# Designing a minibinder for a Laribacter bS18 acetyltransferase

The site on this target, the [ribosomal protein bS18]-alanine N-acetyltransferase from Laribacter, posed a problem of mixed chemistry. Its strands and loops set greasy and aromatic side chains among acids and arginines, so a helical binder had to cover nonpolar surface without stranding the charges beside it. All structures and binding outcomes described here were computed, and none was measured in an experiment.

Target sequence: MSHQLRQARTADIDTLAGMAARSQTGPWSAGQLMDSLKAGHAITVLEQDGHPIGFAVVQIVLDEAELLEIVIDRPYQRHGWARCLLDHLQQQLRQQGVNRLLLEVRAGNLPALSLYRQYGLTEFGRRRGYYPAAGCREDAILMDMPI

Starting minibinder, 94 residues: SMYRALAEALEEAQEAIEDTADNAQDEESKREAQELFDELDDILRRYEAMAEDDEEMGEELKEEIKYLFREIRWLKKEVWFKNEENRRRRRRRQ

Co-folded model of the target and the binder:
């Protein structure tokens, strides 16, 4: 099996939105992904054997980058593909002069928190009650790492 | 080139704040958007003055710009969440 990374094109948007819809709670819509692409955010697609299996959306501001979205298609989850995508992003971002990767994540998203901590991100802040949840609000954990 | 890339990013941020203000349905979010717009306007004036004098951007201004972009993103998401909650309430009532 082989894998490849490439930049998203307009033609990818419906495929990526479908992937997000089956893989996440509260997925990004095709419209939101298109808006990101038009805003100049970097959308990297991970392919296996020519088929998209994941993607990430990144916004670069000066020497830092924010990971806005990372999706691995449900059948391919827990096979190390999220790490693979993050490794690629880190390498690409360093080449562009970026020295800090940051993100925000729901405090209750334990799988994502575990992944990010193992990858090397640490909490630097918290926004109380940022996310809606069933009958209440949920904190956002702000995480970063040097790259 | 770095000057041009940053100017384009700041212009994009201005559009994002304006869109967020237009989409906001509550006065708190509209007020926060106006505050961010005022901060962006101040940064643009300082940046333009530096460009006219061929000065390099100091670390403090860089941190202000990065902070502003994060605040804009957070407000945009917050407005989106509030609007989705309002849509769900309206649908259940109908």
């Amino acid at each position: 099996m082989s894998h490849q990374l490439r930049q998203a094109r307009t033609a990818d948007i419906d495929t990526l939105a479908g992937m997000a819809a089956r893989s996440q709670t509260g997925p990004w819509s095709a419209g939101q992904l298109m808006d990101s692409l038009k805003a100049g955010h970097a959308i990297t697609v991970l392919e296996q054997d020519g088929h998209p299996i994941g993607f990430a959306v990144v916004q670069i501001v000066l020497d830092e980058a924010e990971l806005l979205e990372i999706v691995i298609d449900r059948p391919y989850q827990r096979h190390g593909w999220a790490r693979c995508l993050l490794d690629h992003l880190q390498q690409q971002l360093r080449q562009q002069g970026v020295n800090r990767l940051l993100l925000e994540v729901r405090a209750g998203n334990l799988p994502a928190l575990s992944l990010y901590r193992q990858y090397g991100l640490t909490e630097f802040g918290r926004r109380r009650g940022y996310y809606p949840a069933a009958g209440c609000r949920e904190d956002a954990i702000l995480m970063d790492m040097p790259i | 080139s770095m000057y041009r890339a940053l100017a384009e990013a700041l212009e994009e941020a201005q559009e994002a704040i304006e869109d967020t203000a237009d989409n906001a349905q509550d006065e708190e979010s509209k007020r926060e958007a106006q505050e961010l717009f005022d901060e962006l306007d101040d940064i643009l004036r300082r940046y333009e003055a530096m460009a006219e004098d061929d000065e390099e951007m100091g670390e403090e201004l860089k941190e202000e710009i990065k902070y502003l972009f994060r605040e804009i993103r957070w407000l945009k998401k917050e407005v989106w969440f509030k609007n989705e909650e309002n849509r769900r309430r309206r649908r259940r009532r109908q």

In the starting model, the binder's helix 3 ran from the target's L62 and D63 loop, across neighboring strands, to the target's Y130, Y131 and P132. Each round altered the working design, meaning the best one so far, and was compared with it. All changes refer to binder residues.

## Round 1: E78I

The E78I mutation was predicted to spare affinity for the target. The glutamate, on helix 3, had only grazed the target's Y130, whereas isoleucine rested against it. A nonpolar side chain is a reasonable partner for a tyrosine ring, but the closer contact brought no evident benefit, and the change was not kept.

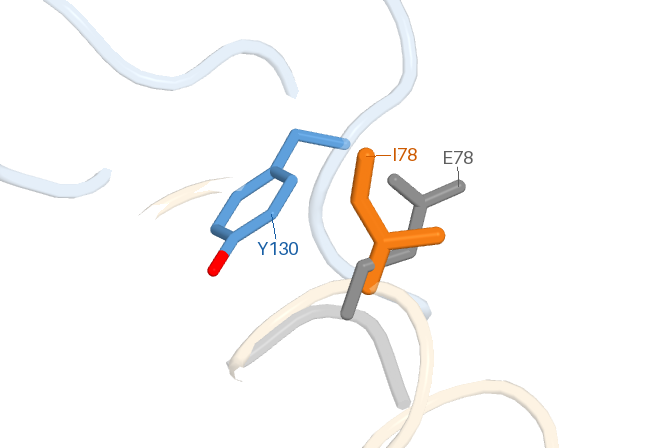
E78I beside target Y130, with the old side chain in gray, the new one in orange and target residues in blue. Each close-up shows one of several predicted models, with close polar atoms joined by dashes; some don't hold up in repeat predictions, and the text doesn't count them.

## Round 2: R70A+F81I

The binder bearing R70A+F81I was expected to stick about as well as the working design. On helix 3, alanine gave up the arginine's salt bridge to target E64 and its contact with L102, but also removed a positive charge near target R100. Isoleucine retained the phenylalanine's partners, target Y131 and P132, and added Y130, while binder R73 gained a hydrogen bond to target Q59. Losses and gains may have cancelled. Neither change was kept.

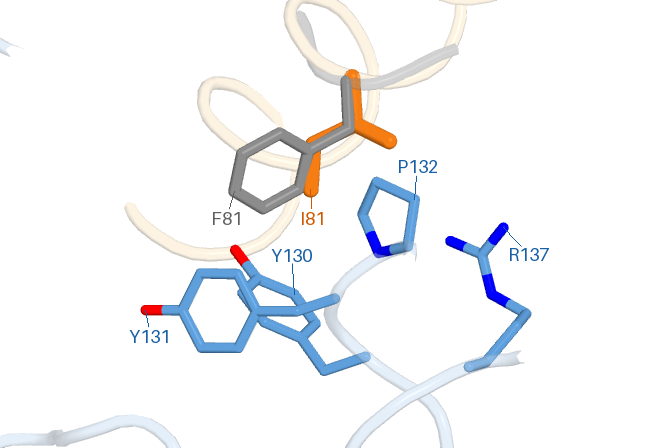
F81I with target Y130, Y131, P132 and R137.

## Round 3: E12A

With E12A, the computed affinity stayed about where it was. This helix 1 glutamate had only brushed target A39, and alanine made no lasting contact. The acid apparently contributed little, and the working design stood.

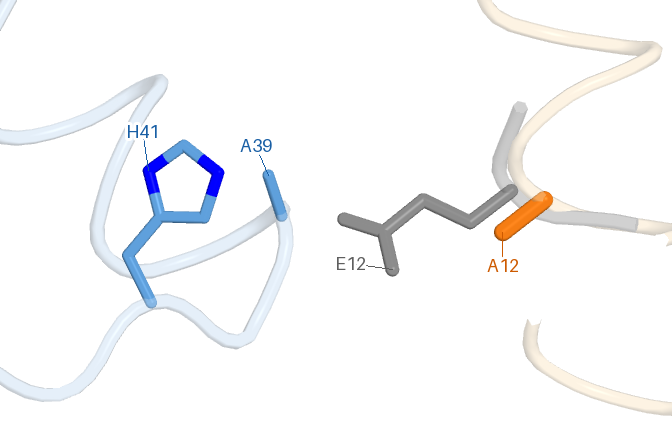
E12A near target A39 and H41.

## Round 4: W80S

W80S was binding-neutral in the prediction. The tryptophan on helix 3 had skimmed target Q32, and the much smaller serine lost that touch. A large ring can bury considerable surface, but this one seemed too peripheral to matter much. Serine was not adopted.

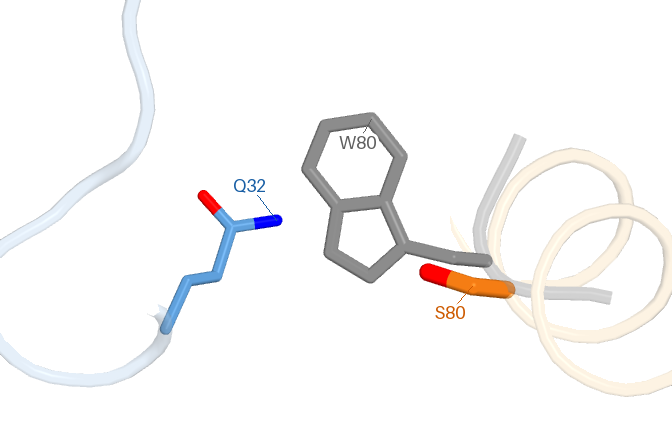
W80S near target Q32.

## Round 5: I65F

The I65F mutation left modelled affinity essentially intact. Isoleucine on helix 3 had leaned on target L62, and phenylalanine covered V61 as well, a chemically suitable nonpolar match. Binder E12 also gained hydrogen bonds to target H41 and Q59, and binder F69 reached Q59. The broader interface brought no clear advantage, so isoleucine stayed.

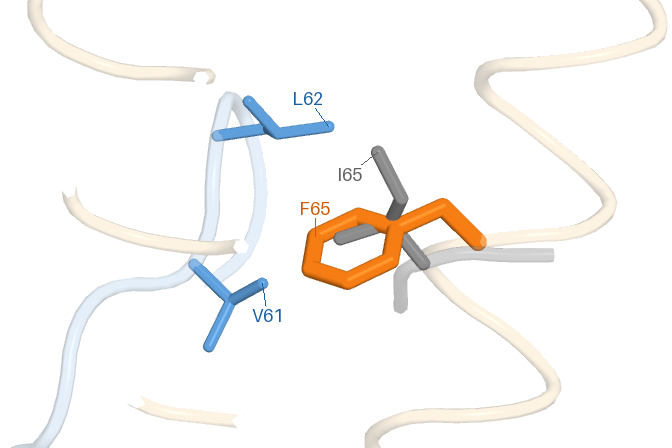
I65F with target V61 and L62.

## Round 6: E71W

The binder bearing E71W was predicted to hold the target about as well as the working design. The helix 3 glutamate had formed a salt bridge with target R127, whereas tryptophan found no regular partner. Binder W74 lost touch with target L142, and binder E78 paired with target R137. Either the original bridge was worth little or the new one compensated. The change was set aside.

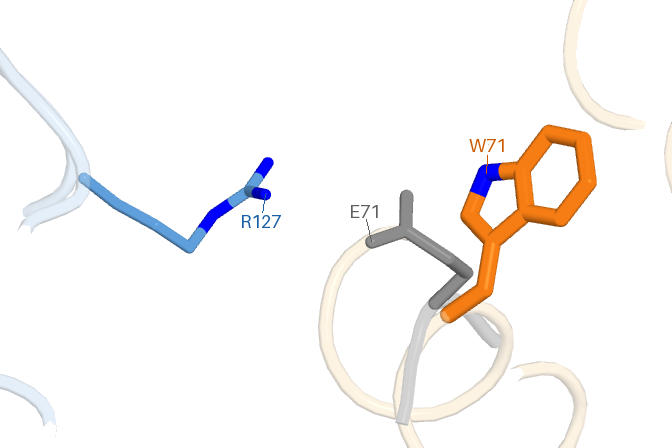
E71W near target R127.

## Round 7: E78D

With E78D, predicted affinity held roughly steady. The shorter acid traded a glancing contact with target Y130 for a salt bridge to target R137. Exposed ion pairs often barely repay the cost of displacing water, which may have applied here. As neither isoleucine nor aspartate had helped at this position, glutamate remained.

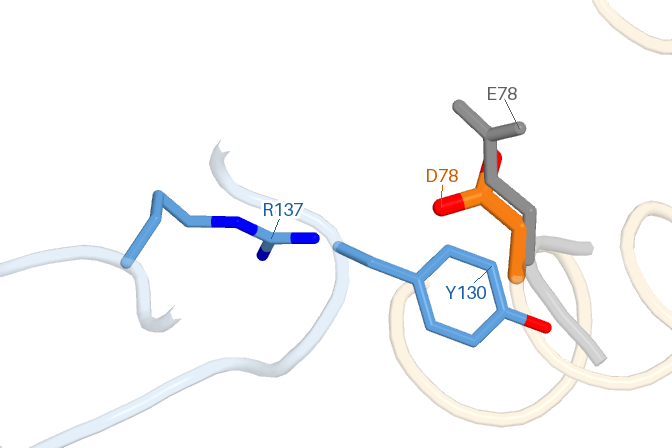
E78D with target Y130 and R137.

## Round 8: R46Q

R46Q was computed to be neutral for binding. The position lay on helix 2, and neither arginine nor glutamine engaged the target consistently. Removing a charge away from the interface made no evident difference, and the change was dropped.

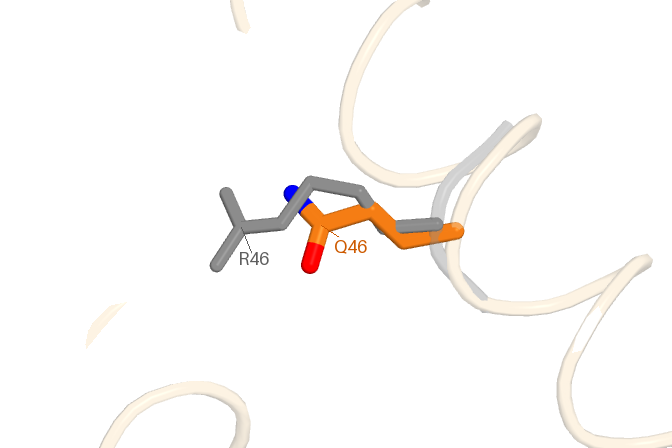
R46Q, with no target residue close enough to be drawn.

## Round 9: K66W+R73H

The K66W+R73H mutations severely compromised predicted affinity. On helix 3, the lysine had lain along target L62 and E64 and formed a salt bridge with D63, while the arginine had touched target L68. The variant could not be placed reliably on the target, so its contacts could not be read. Replacing a flexible cation with a bulky ring beside an acidic loop was a plausible cause, but R73H could also have contributed. Both were discarded.

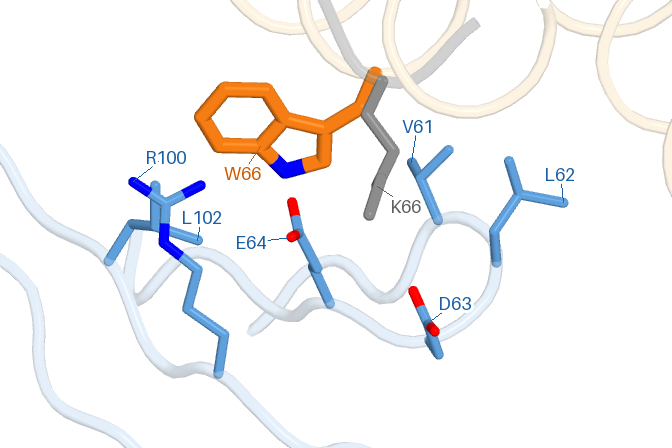
K66W with target V61, L62, D63, E64, R100 and L102.

## Round 10: K66Y+E71L

The binder bearing K66Y+E71L was expected to stick far worse than the working design. Tyrosine contacted target V61, L62 and E64, but offered D63 a hydrogen bond in place of a salt bridge. Leucine lost the glutamate's bridge to target R127. Since that bridge had been expendable in round 6, suspicion fell on the loss of binder K66, although it was never changed alone. Neither change was kept.

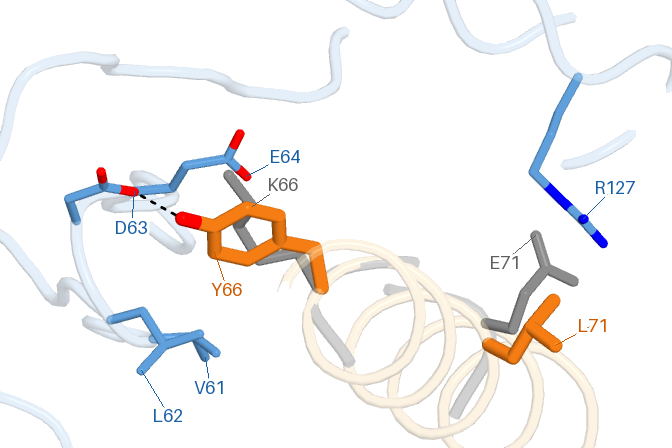
K66Y+E71L with target V61, L62, D63, E64 and R127.

## Round 11: R70M+E85Y

With R70M+E85Y, modelled affinity fell. Methionine surrendered the salt bridge to target E64 and only skimmed target E66, L102, F124 and L142. Tyrosine, farther along helix 3, lost the glutamate's bridge to target R137 and found no replacement. Giving up both ion pairs for so little may have been the cost, but R70 had been removed without net harm in round 2, and the blame could not be assigned. The pair was rejected.

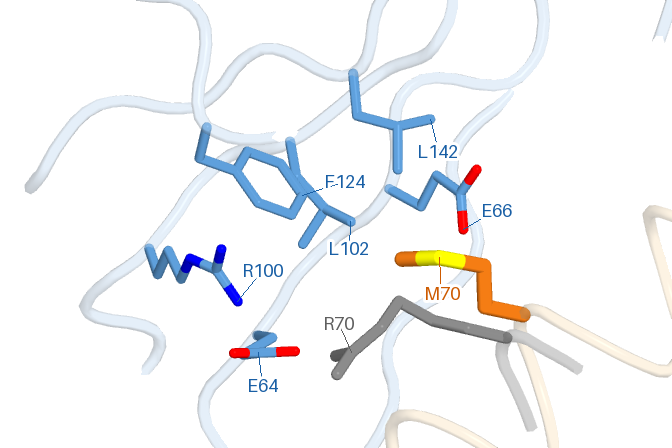
R70M with target E64, E66, R100, L102, F124 and L142.

## Round 12: W74A+L75V

W74A+L75V was a predicted gain for binding. Alanine retained the tryptophan's contacts with target R127 and Y130, including the backbone hydrogen bond to Y130, but lost a hydrogen bond to E104 and the contact with L142. Neither leucine nor valine at position 75 engaged the target. Binder K77 lost its bridge to target E104, while binder M57 reached target L62.

The contacts did not readily explain the gain. Less bulk may have let helix 3 settle better, though neither change was tested separately. Both entered the working design.

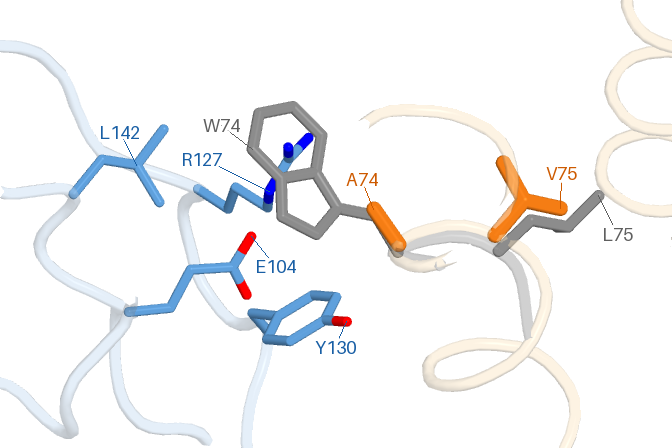
W74A+L75V with target E104, R127, Y130 and L142.

## Round 13: F81M

The F81M mutation boosted computed affinity. In the working design, this helix 3 phenylalanine lay against target Y130, Y131 and P132, and methionine kept the same partners. Binder E78 also settled against Y130. A flexible, unbranched side chain may have fitted these rings better than a rigid phenyl group did. The change was carried forward.

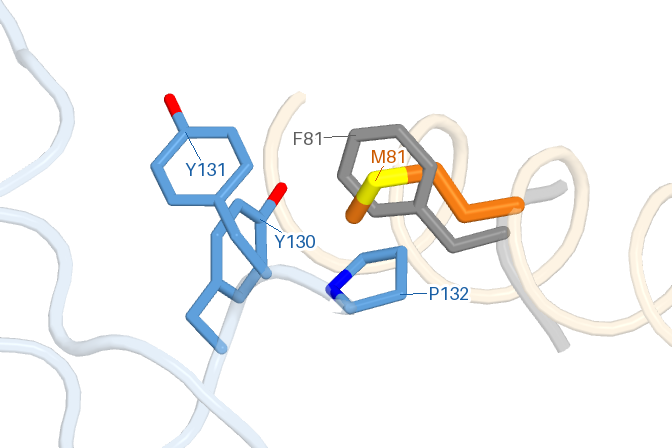
F81M with target Y130, Y131 and P132.

## Round 14: F69H

The binder bearing F69H was predicted to stick better than the working design. Histidine, on helix 3, preserved the contact with target V61. Binder L6 and A9 on helix 1 now met target L62, and binder K62 lay against target D63. Meanwhile, binder R73 left target L68 and binder E85 lost its bridge to target R137. The smaller, more polar ring may have allowed a snugger fit around the loop. Histidine was retained.

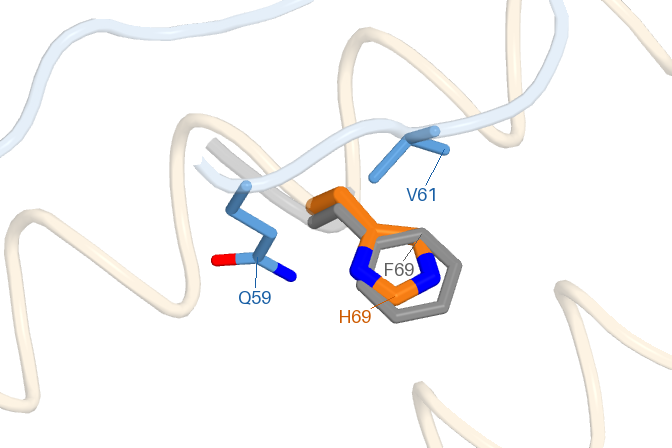
F69H with target Q59 and V61.

## Round 15: R73N

With R73N, the expected affinity fell. By this stage the helix 3 arginine lay along target Q59 and E66, forming a hydrogen bond with the former and a salt bridge with the latter. Asparagine hydrogen-bonded to both, but lacked the charge and length, which probably mattered. Binder A9 also lost target L62, and binder K62 lost its contact and salt bridge with target D63. Arginine stayed.

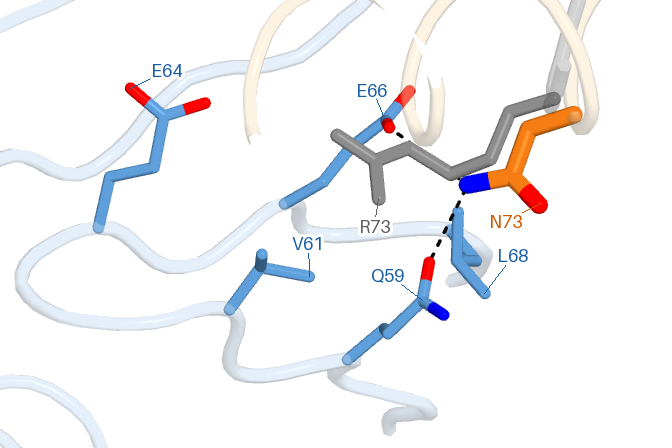
R73N with target Q59, V61, E64, E66 and L68.

## Round 16: A9S+I65F

A9S+I65F was a large predicted loss for binding. Serine on helix 1 lost the alanine's contact with target L62, and phenylalanine sat against V61 where isoleucine had touched L62. Binder L6 also left target L62, and binder K62 parted from target D63, although binder R73 regained target L68.

The nonpolar cradle around target L62 appeared to have opened. I65F had been tolerated in round 5, so the polar serine, a poorer fit for phenylalanine in this later design, or both could have been responsible. Neither was kept.

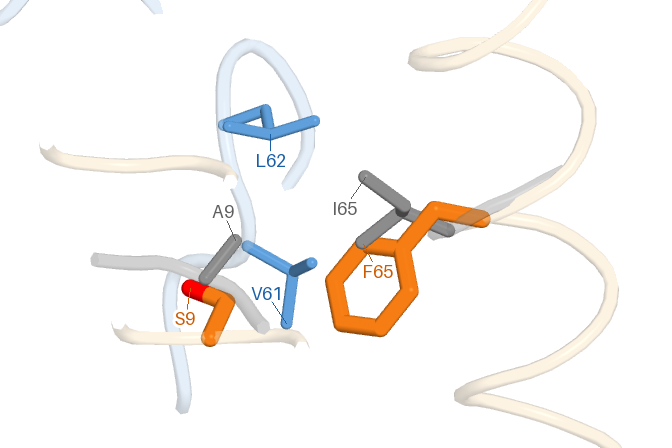
A9S+I65F with target V61 and L62.

## The resulting design

The best design came from round 14 and carried F69H+W74A+L75V+F81M. It was predicted to bind far better than the starting minibinder, with a confidently modelled interface.

Final sequence: SMYRALAEALEEAQEAIEDTADNAQDEESKREAQELFDELDDILRRYEAMAEDDEEMGEELKEEIKYLHREIRAVKKEVWMKNEENRRRRRRRQ

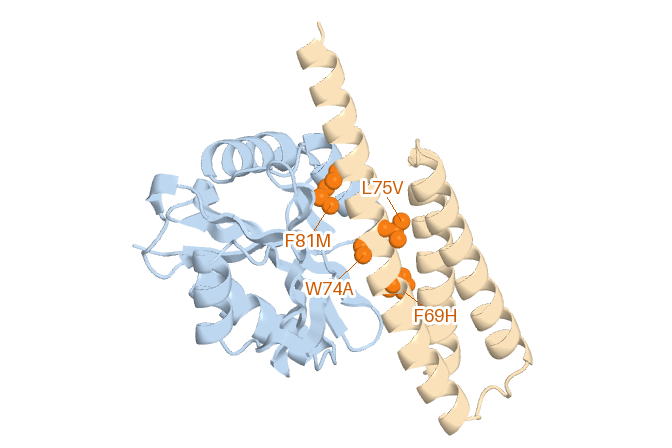
The whole final complex, with the target in pale blue, the binder in pale orange and side chains that differ from the start as orange spheres.

## What the predictions favored

At the loop, the predictions favored aliphatic side chains at binder positions 6, 9 and 65 around target L62, with lysines at 62 and 66 pairing with target D63. Histidine was preferred to phenylalanine at binder position 69, against target V61. Binder position 73 suited a long, positive arginine reaching target Q59 and E66.

Farther along helix 3, alanine at 74, introduced together with valine at 75, sat by target R127 and made a backbone hydrogen bond to Y130. Binder K77 and the flexible, nonpolar M81 covered target Y130 and Y131, with M81 also reaching P132. The salt bridges from binder R70 and E71 persisted but seemed less critical, and the changes tried alone at binder positions 12, 46, 78 and 80 made little difference.

The predictions argued against shortening and neutralizing binder R73. More tentatively, since these came from paired changes, they disfavored aromatic replacements for binder K66, combining serine at 9 with phenylalanine at 65, and replacing R70 and E85 together. Overall, they favored modestly sized side chains that fitted closely, with positive charges facing the target's acids, while added contacts alone did not reliably help.